Researcher: The target is a prophage protein: MKEITINGKATPIHFGMKAIAEFTKRQESDFAGNITTTAAVGSIDSIVALTAVGLNEGARRSGSECRYTEDDVWDIFDNEPHLVLEITQLFVDSIAPLTDKLGGMVKNGRAAARKR

The starting minibinder is: SDEVEREVREIMRRYPPRRVIRILINLIINGALLGLPISDDVEEVVRTKSPDAIFRLMVRILRFFRRVRRAR

Backbone model:
């Protein structure tokens, strides 16, 4: 179970398939199916939504009754801005094995395995 | 590639540093979800907070998005 320190306290956080699924739904809603560099990135603050999902998944998996809203995440970031990049790094590191299995890397691995 | 670099330079020139970081974070999340391997690049940005590292990572992600769109 990964943790992130918030206000001096080690806090469980988990980025798994549920976090990916929930975040992807929000992205489709916000992007309207198109990605451009200027329009897409200027209108969405994805890290707040992602962090709320990750903290709630960490709480659920550790048996905690804590629940986090997006407003709670804004308050966390206002108090400790360095957490924005730290959580982004943790997300990337957490999902790399999952994306390997889900799509592009899985098809390459299956092709290589079948070649023998 | 030249067009993407010009766009990133313009973003970094026009927007305050906090806005540039928010744009970068959105790019990182979307790139990672599409399978771009950027863990080392993100670690470098977090460690150094260097404008050059930020620039290179933004360019790499935006070039990747263009490739994904063309491959359809």
């Amino acid at each position: 179970m990964k943790e992130i320190t918030i206000n001096g306290k080690a806090t469980p956080i988990h980025f798994g398939m549920k976090a990916i699924a929930e975040f992807t739904k929000r992205q489709e809603s916000d992007f309207a199916g198109n990605i451009t560099t200027t329009a897409a990135v200027g209108s969405i603050d994805s890290i707040v939504a992602l962090t709320a999902v990750g903290l709630n998944e960490g709480a659920r998996r550790s048996g905690s009754e804590c629940r986090y809203t997006e407003d709670d995440v804004w308050d966390i970031f206002d108090n400790e801005p360095h957490l924005v990049l730290e959580i982004t790094q943790l997300f990337v590191d957490s999902i790399a094995p999952l994306t390997d299995k889900l799509g592009g890397m899985v098809k390459n691995g299956r092709a290589a395995a079948r070649k023998r | 590639s030249d067009e993407v670099e010009r766009e990133v330079r313009e973003i970094m020139r026009r927007y305050p540093p906090r806005r540039v970081i928010r744009i970068l974070i959105n790019l990182i999340i979307n790139g990672a979800l599409l399978g771009l391997p950027i863990s080392d690049d993100v670690e470098e940005v977090v460690r150094t907070k260097s404008p050059d590292a930020i620039f290179r990572l933004m360019v790499r992600i935006l070039r990747f998005f263009r490739r994904v769109r063309r491959a359809r």

Modeller: All the structures and binding effects discussed here come from computation, not measurement.

Researcher: What happens with tyrosine in place of Lys49 and leucine in place of Phe65 on the binder?

Modeller: Predicted affinity decreases, so the start remains the baseline. Lys49 has no lasting contact, while Phe65 rests against target Ile35. A smaller leucine may cover that hydrophobic side chain less well, but the variant cannot be placed reliably.

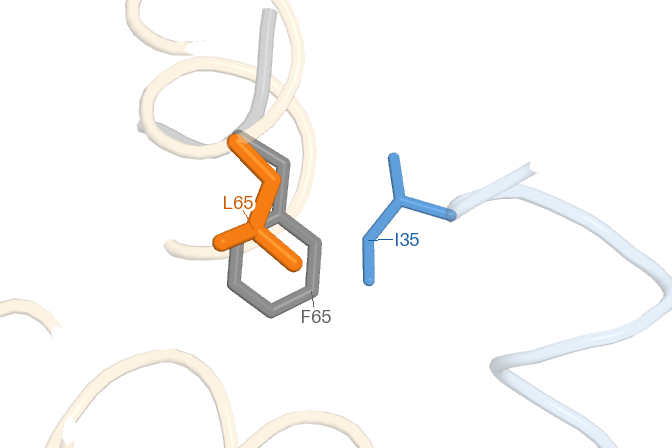
Leucine (new, orange) in place of Phe65 (old, gray), beside target Ile35 (blue). The close-ups each come from a single predicted structure, whose polar contacts are dashed; the text counts only contacts that most of the models share.

Researcher: And lysine in place of Ile29, with serine in place of Gly35?

Modeller: The modelled interface deteriorates sharply. Binder Ile29 sits among target Phe23, Ile47, Leu50 and Phe91, whereas Gly35 only grazes the target. The new pose is uncertain, but burying a charge in that oily pocket is probably costly.

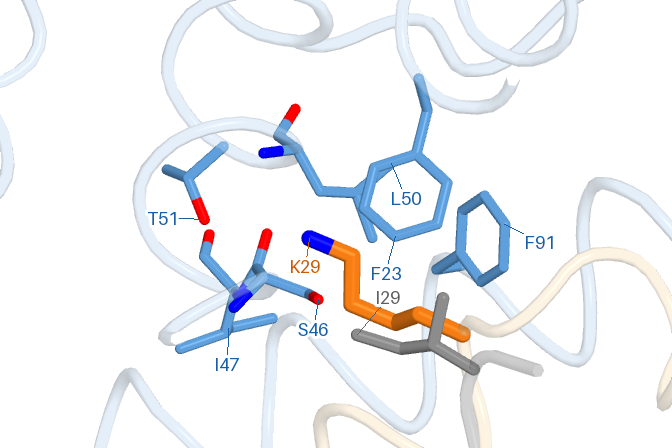
Lysine in place of Ile29, overlaid on the baseline pose with target Phe23, Ile47, Leu50 and Phe91.

Researcher: What about alanine in place of Ile25 and arginine in place of Glu43?

Modeller: Predicted affinity increases greatly, and this becomes the baseline. On binder helix 2, Ile25 meets target Ile47, Val84 and Leu85; alanine meets Ile47 and Thr88 in a shifted pose. On helix 3, Glu43 only brushes target Gln89, while arginine packs against it and forms a salt bridge with target Asp93. Reduced bulk and complementary charge may both contribute.

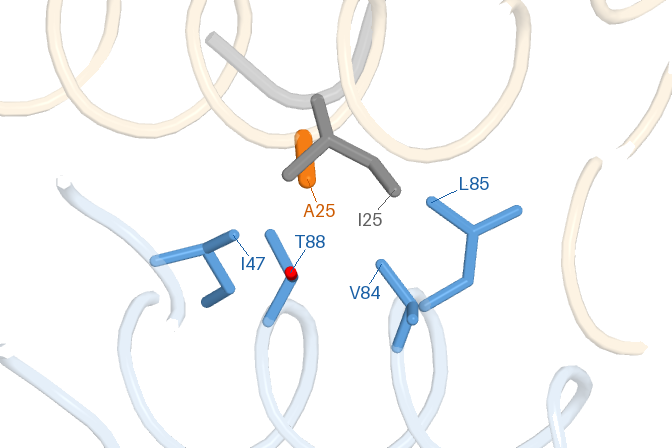
Alanine in place of Ile25, with target Ile47, Val84, Leu85 and Thr88.

Researcher: The next step puts glutamate in place of Arg19 and phenylalanine in place of Leu33.

Modeller: That decreases predicted affinity. Glutamate loses the arginine's packing on target Ile44. Phenylalanine keeps target Phe23 but trades Phe91 for Ile20 as the pose moves. Either mutation could be responsible, and new polar contacts elsewhere do not compensate.

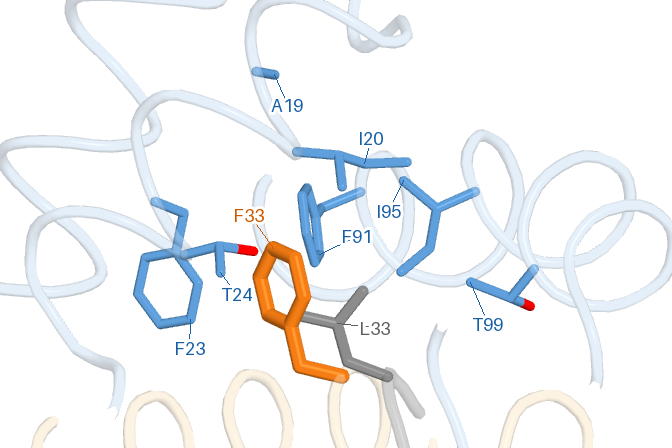
Phenylalanine in place of Leu33, with target Ile20, Phe23 and Phe91.

Researcher: How do glutamate in place of Asn26 and isoleucine in place of Val46 fare?

Modeller: The modelled interface improves, and both join the baseline. Asn26 lies against target Ser43; glutamate, a longer acceptor, hydrogen-bonds to target Gln27 and Ser46. Isoleucine adds target Glu86 to valine's contacts with Leu85 and Gln89. Binder Ser39 and Arg43 also gain hydrogen bonds, though Asn30 loses one. The two mutations' contributions cannot be separated.

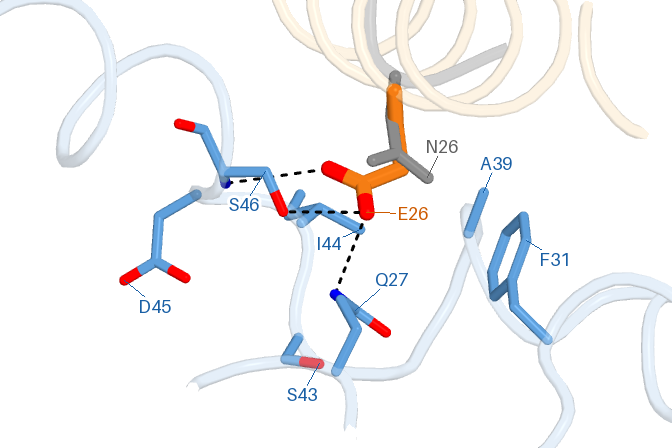
Glutamate in place of Asn26, with target Gln27, Ser43 and Ser46.

Researcher: And valine in place of Arg22, with proline in place of Ile46?

Modeller: Predicted affinity decreases steeply. Binder position 22 exchanges target Trp74 for Ile44. Proline keeps target Leu85 but loses Glu86 and Gln89; lacking a backbone amide hydrogen, it may also disturb helix 3.

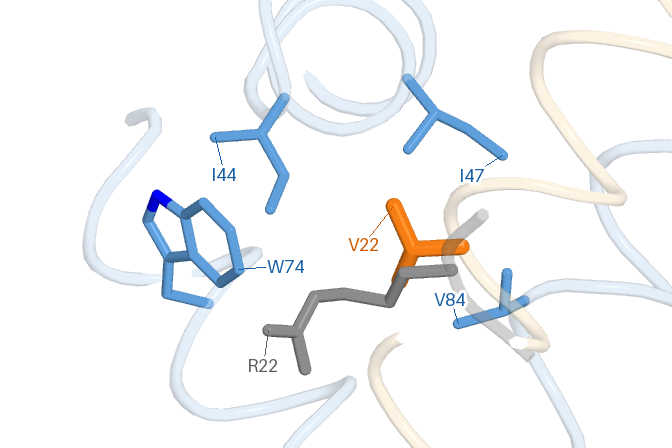
Valine in place of Arg22, with target Ile44 and Trp74.

Researcher: What follows from leucine in place of Tyr15 and glutamate in place of Arg19?

Modeller: The modelled interface deteriorates. Binder position 15 skims target Val41 either way, while glutamate again gives up target Ile44. That points to Arg19, whose long aliphatic stem suits a hydrophobic neighbour.

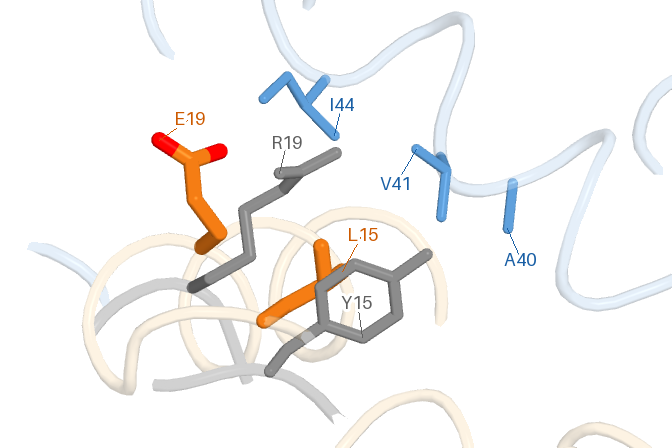
Leucine in place of Tyr15 and glutamate in place of Arg19, with target Val41 and Ile44.

Researcher: How about isoleucine in place of Ala32 and leucine in place of Arg72?

Modeller: There is a large decrease in predicted affinity. Ala32 lightly touches target Val92, Ile95 and Thr99. Isoleucine packs against Val92, but binder Ser39 loses its hydrogen bonds to target Gln89 and Asp93. Position 72 stays peripheral, so bulk at 32 may be displacing helix 3.

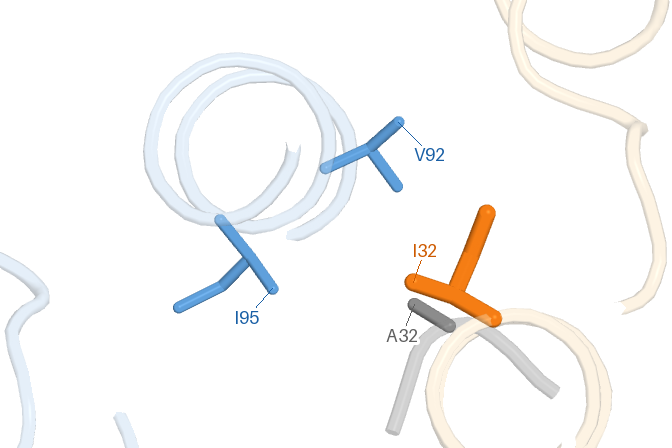
Isoleucine in place of Ala32, with target Val92 and Ile95.

Researcher: And lysine in place of Leu24, with methionine in place of Arg43?

Modeller: The modelled interface deteriorates severely, leaving no dependable pose. In the baseline, Leu24 covers target Leu85 and Arg43 pairs with target Asp93. Adding charge at the hydrophobic contact and removing it from the salt bridge could both hurt.

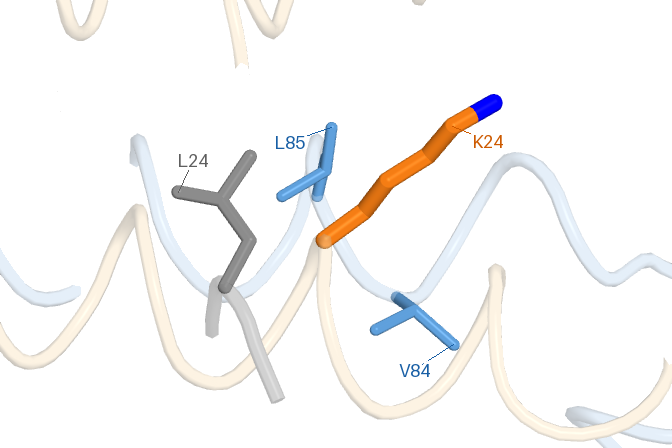
Lysine in place of Leu24, overlaid on the baseline pose with target Val84 and Leu85.

Researcher: This step has leucine in place of Ile28 and lysine in place of Arg69.

Modeller: Predicted affinity is essentially unchanged, and the baseline stays. Leucine packs against target Thr88 as isoleucine does, while lysine loosens the contact with target Gly33. Both preserve the side chain's character, which may explain the tolerance.

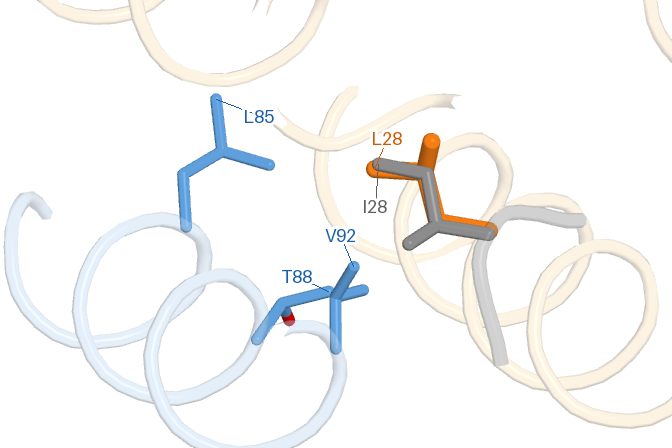
Leucine in place of Ile28, with target Leu85, Thr88 and Val92.

Researcher: What of leucine in place of Arg19 and leucine in place of Ala71?

Modeller: Predicted affinity decreases. Binder position 71 makes no persistent contact either way, and position 19 loses target Ile44. Leucine is hydrophobic yet shares this loss with glutamate, suggesting that arginine's reach or charge matters.

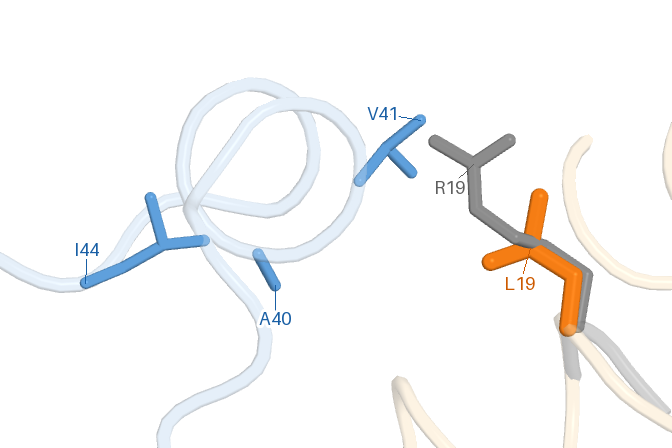
Leucine in place of Arg19, with target Ala40, Val41 and Ile44.

Researcher: And histidine in place of Ala32, with glutamate in place of Gly35?

Modeller: The modelled interface deteriorates greatly. Histidine reaches target Val92 and Ala96, but binder Ile29 loses target Ile47 and Leu50. Loop position 35 stays out of steady contact. The ring may be levering helix 2 out of the pocket, despite new salt bridges elsewhere.

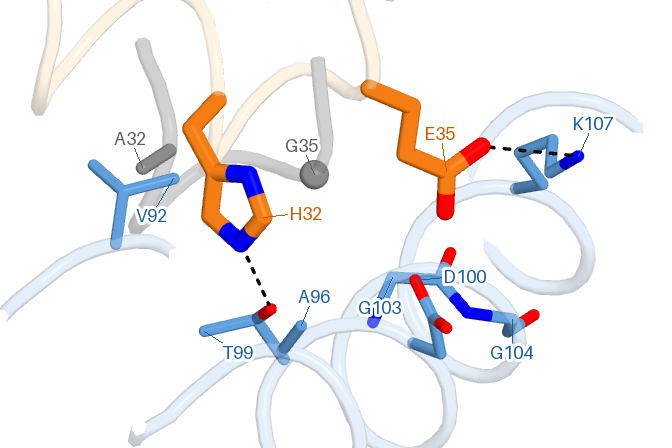
Histidine in place of Ala32 and glutamate in place of Gly35, with target Val92, Ala96 and Thr99.

Researcher: What comes of valine in place of Ile23 and glutamine in place of Ala25?

Modeller: Predicted affinity decreases sharply. Binder position 23 moves from target Ala40 to Ile35 and Ala39. Glutamine hydrogen-bonds to target Thr88 and the Val84 backbone, yet binder Arg18, Ile21 and Leu24 all lose packing. Together with the earlier isoleucine, this suggests that position 25 is best kept small.

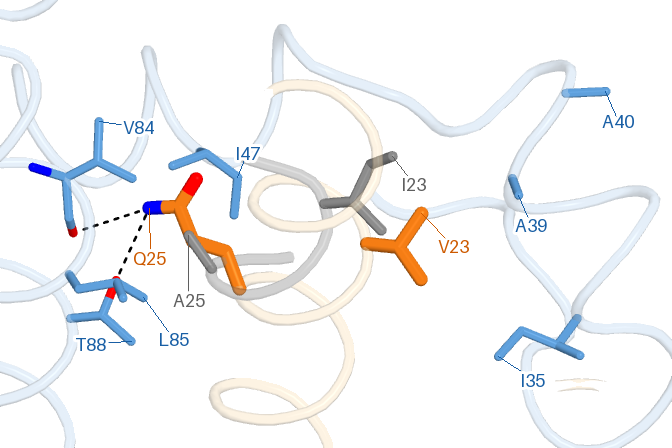
Glutamine in place of Ala25 and valine in place of Ile23, with target Ile35, Ala39, Val84 and Thr88.

Researcher: How about serine in place of Glu7 and tryptophan in place of Ala32?

Modeller: The modelled interface deteriorates heavily, and the binder's placement is unclear. Serine might lose Glu7's contact with target Thr37, but another large residue at 32 makes crowding the likelier explanation.

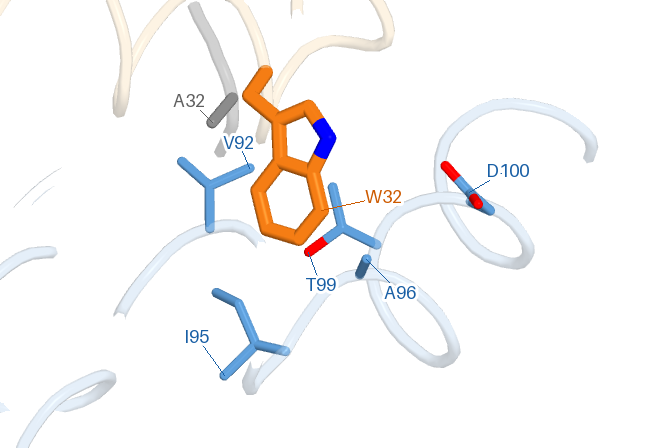
Tryptophan in place of Ala32, with target Val92, Ile95 and Thr99.

Researcher: And valine in place of Tyr15, with tyrosine in place of Ile29?

Modeller: This pair greatly decreases predicted affinity. Valine loses a faint contact with target Val41. Tyrosine occupies the pocket and hydrogen-bonds to target Thr88, but binder Glu26 loses its bond to target Ser46. The ring may be too large, though the contacts hardly explain so big a drop.

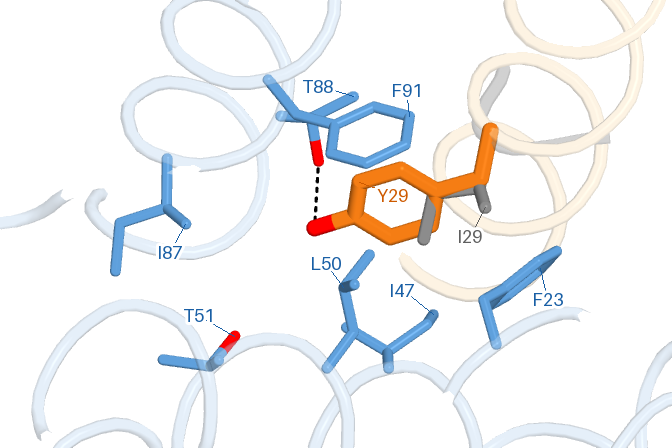
Tyrosine in place of Ile29, with target Phe23, Leu50, Thr88 and Phe91.

Researcher: Now take tryptophan in place of Arg70 and asparagine in place of Arg72.

Modeller: Predicted affinity holds about level, and neither is kept. Binder position 70 has no stable partner, and 72 swaps a glancing contact with target Asp30 for one with Arg110. The binder's tail appears to contribute little.

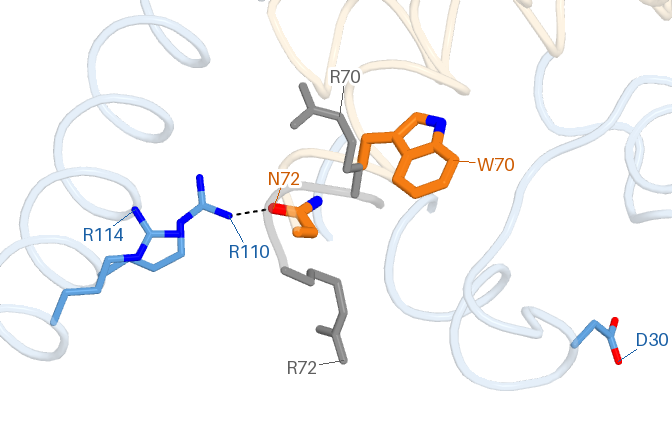
Asparagine in place of Arg72 and tryptophan in place of Arg70, with target Asp30, Arg110 and Arg114.

Researcher: What about isoleucine in place of Leu33 and glutamate in place of Val68?

Modeller: The modelled interface is about as good as before, so the baseline stands. Isoleucine loses target Ile20 but retains Phe23, Phe91 and Ile95, apparently enough hydrophobic packing. Glutamate gives up only a marginal contact with target Ala32.

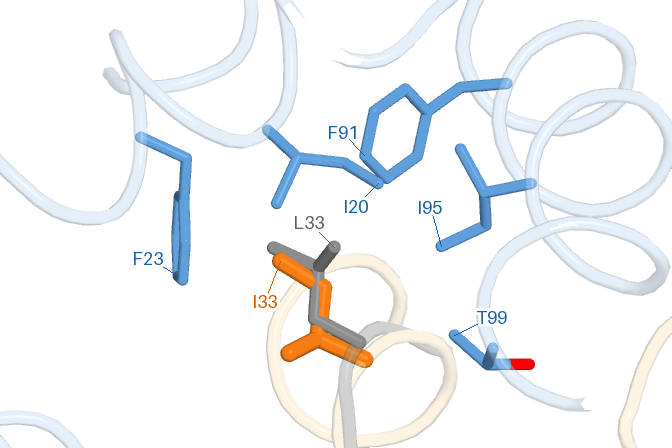
Isoleucine in place of Leu33, with target Ile20, Phe23, Phe91 and Ile95.

Researcher: And leucine in place of Glu7, with phenylalanine in place of Leu33?

Modeller: Here predicted affinity decreases. Binder position 7 still touches target Thr37. Phenylalanine keeps target Phe23 and gains Thr24, but loses Ile20, Phe91 and Ile95. Both steps with this ring lose its Phe91 contact, suggesting that an aliphatic shape fits better.

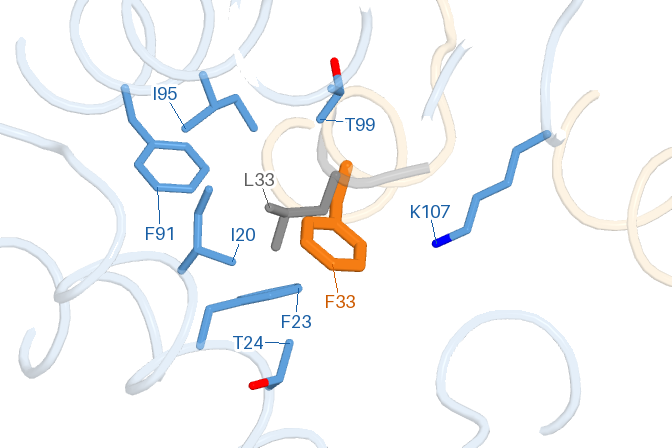
Phenylalanine in place of Leu33, with target Phe23, Thr24, Phe91 and Ile95.

Researcher: How do tryptophan in place of Tyr15 and tryptophan in place of Ile29 fare?

Modeller: The modelled interface deteriorates by a wide margin. Binder position 15 loses its slight touch on target Val41. At 29, tryptophan reaches target Phe15 and hydrogen-bonds to Thr88, but binder Ile21, Leu24 and Glu26 each lose a contact. An oversized ring probably unseats the helix.

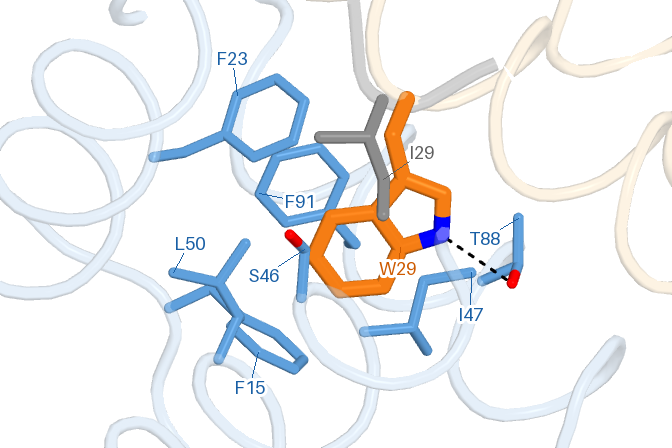
Tryptophan in place of Ile29, with target Phe15, Ile47, Leu50, Thr88 and Phe91.

Researcher: Which design ranks best overall?

Modeller: The one with alanine in place of Ile25, glutamate in place of Asn26, arginine in place of Glu43 and isoleucine in place of Val46. Its predicted affinity is far above the start's: SDEVEREVREIMRRYPPRRVIRILAELIINGALLGLPISDDVREVIRTKSPDAIFRLMVRILRFFRRVRRAR

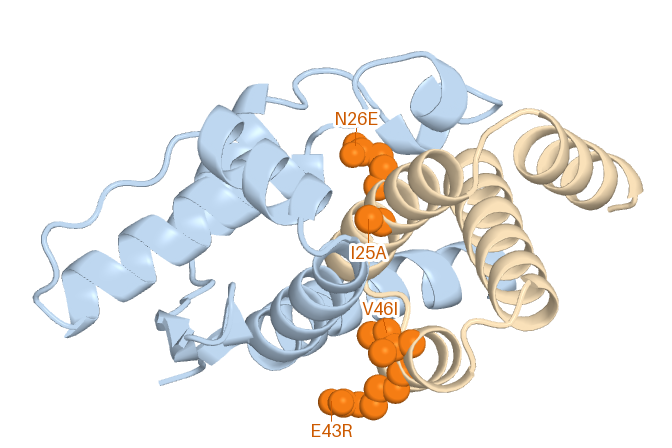
The final complex, with the target pale blue, the binder pale orange and the mutated side chains as orange spheres.

Researcher: So what does this target want from a binder?

Modeller: The predictions favor a closely seated helix 2, with aliphatic side chains against the target's Phe23 and Phe91 patch: isoleucine at 29, and leucine or isoleucine at 33. They favor alanine at binder positions 25 and 32, Leu24 and Ile46 against target Leu85, and Arg19 against target Ile44. Around that core, binder Glu26 bonds to target Gln27 and Ser46, and binder Arg43 pairs with target Asp93.

They argue against charge or large rings at 29, phenylalanine at 33, bulk at 25 or 32, and proline at 46, although each preference is inferred from paired mutations. A larger side chain can gain contacts while its neighbours lose theirs, so judge the whole modelled interface.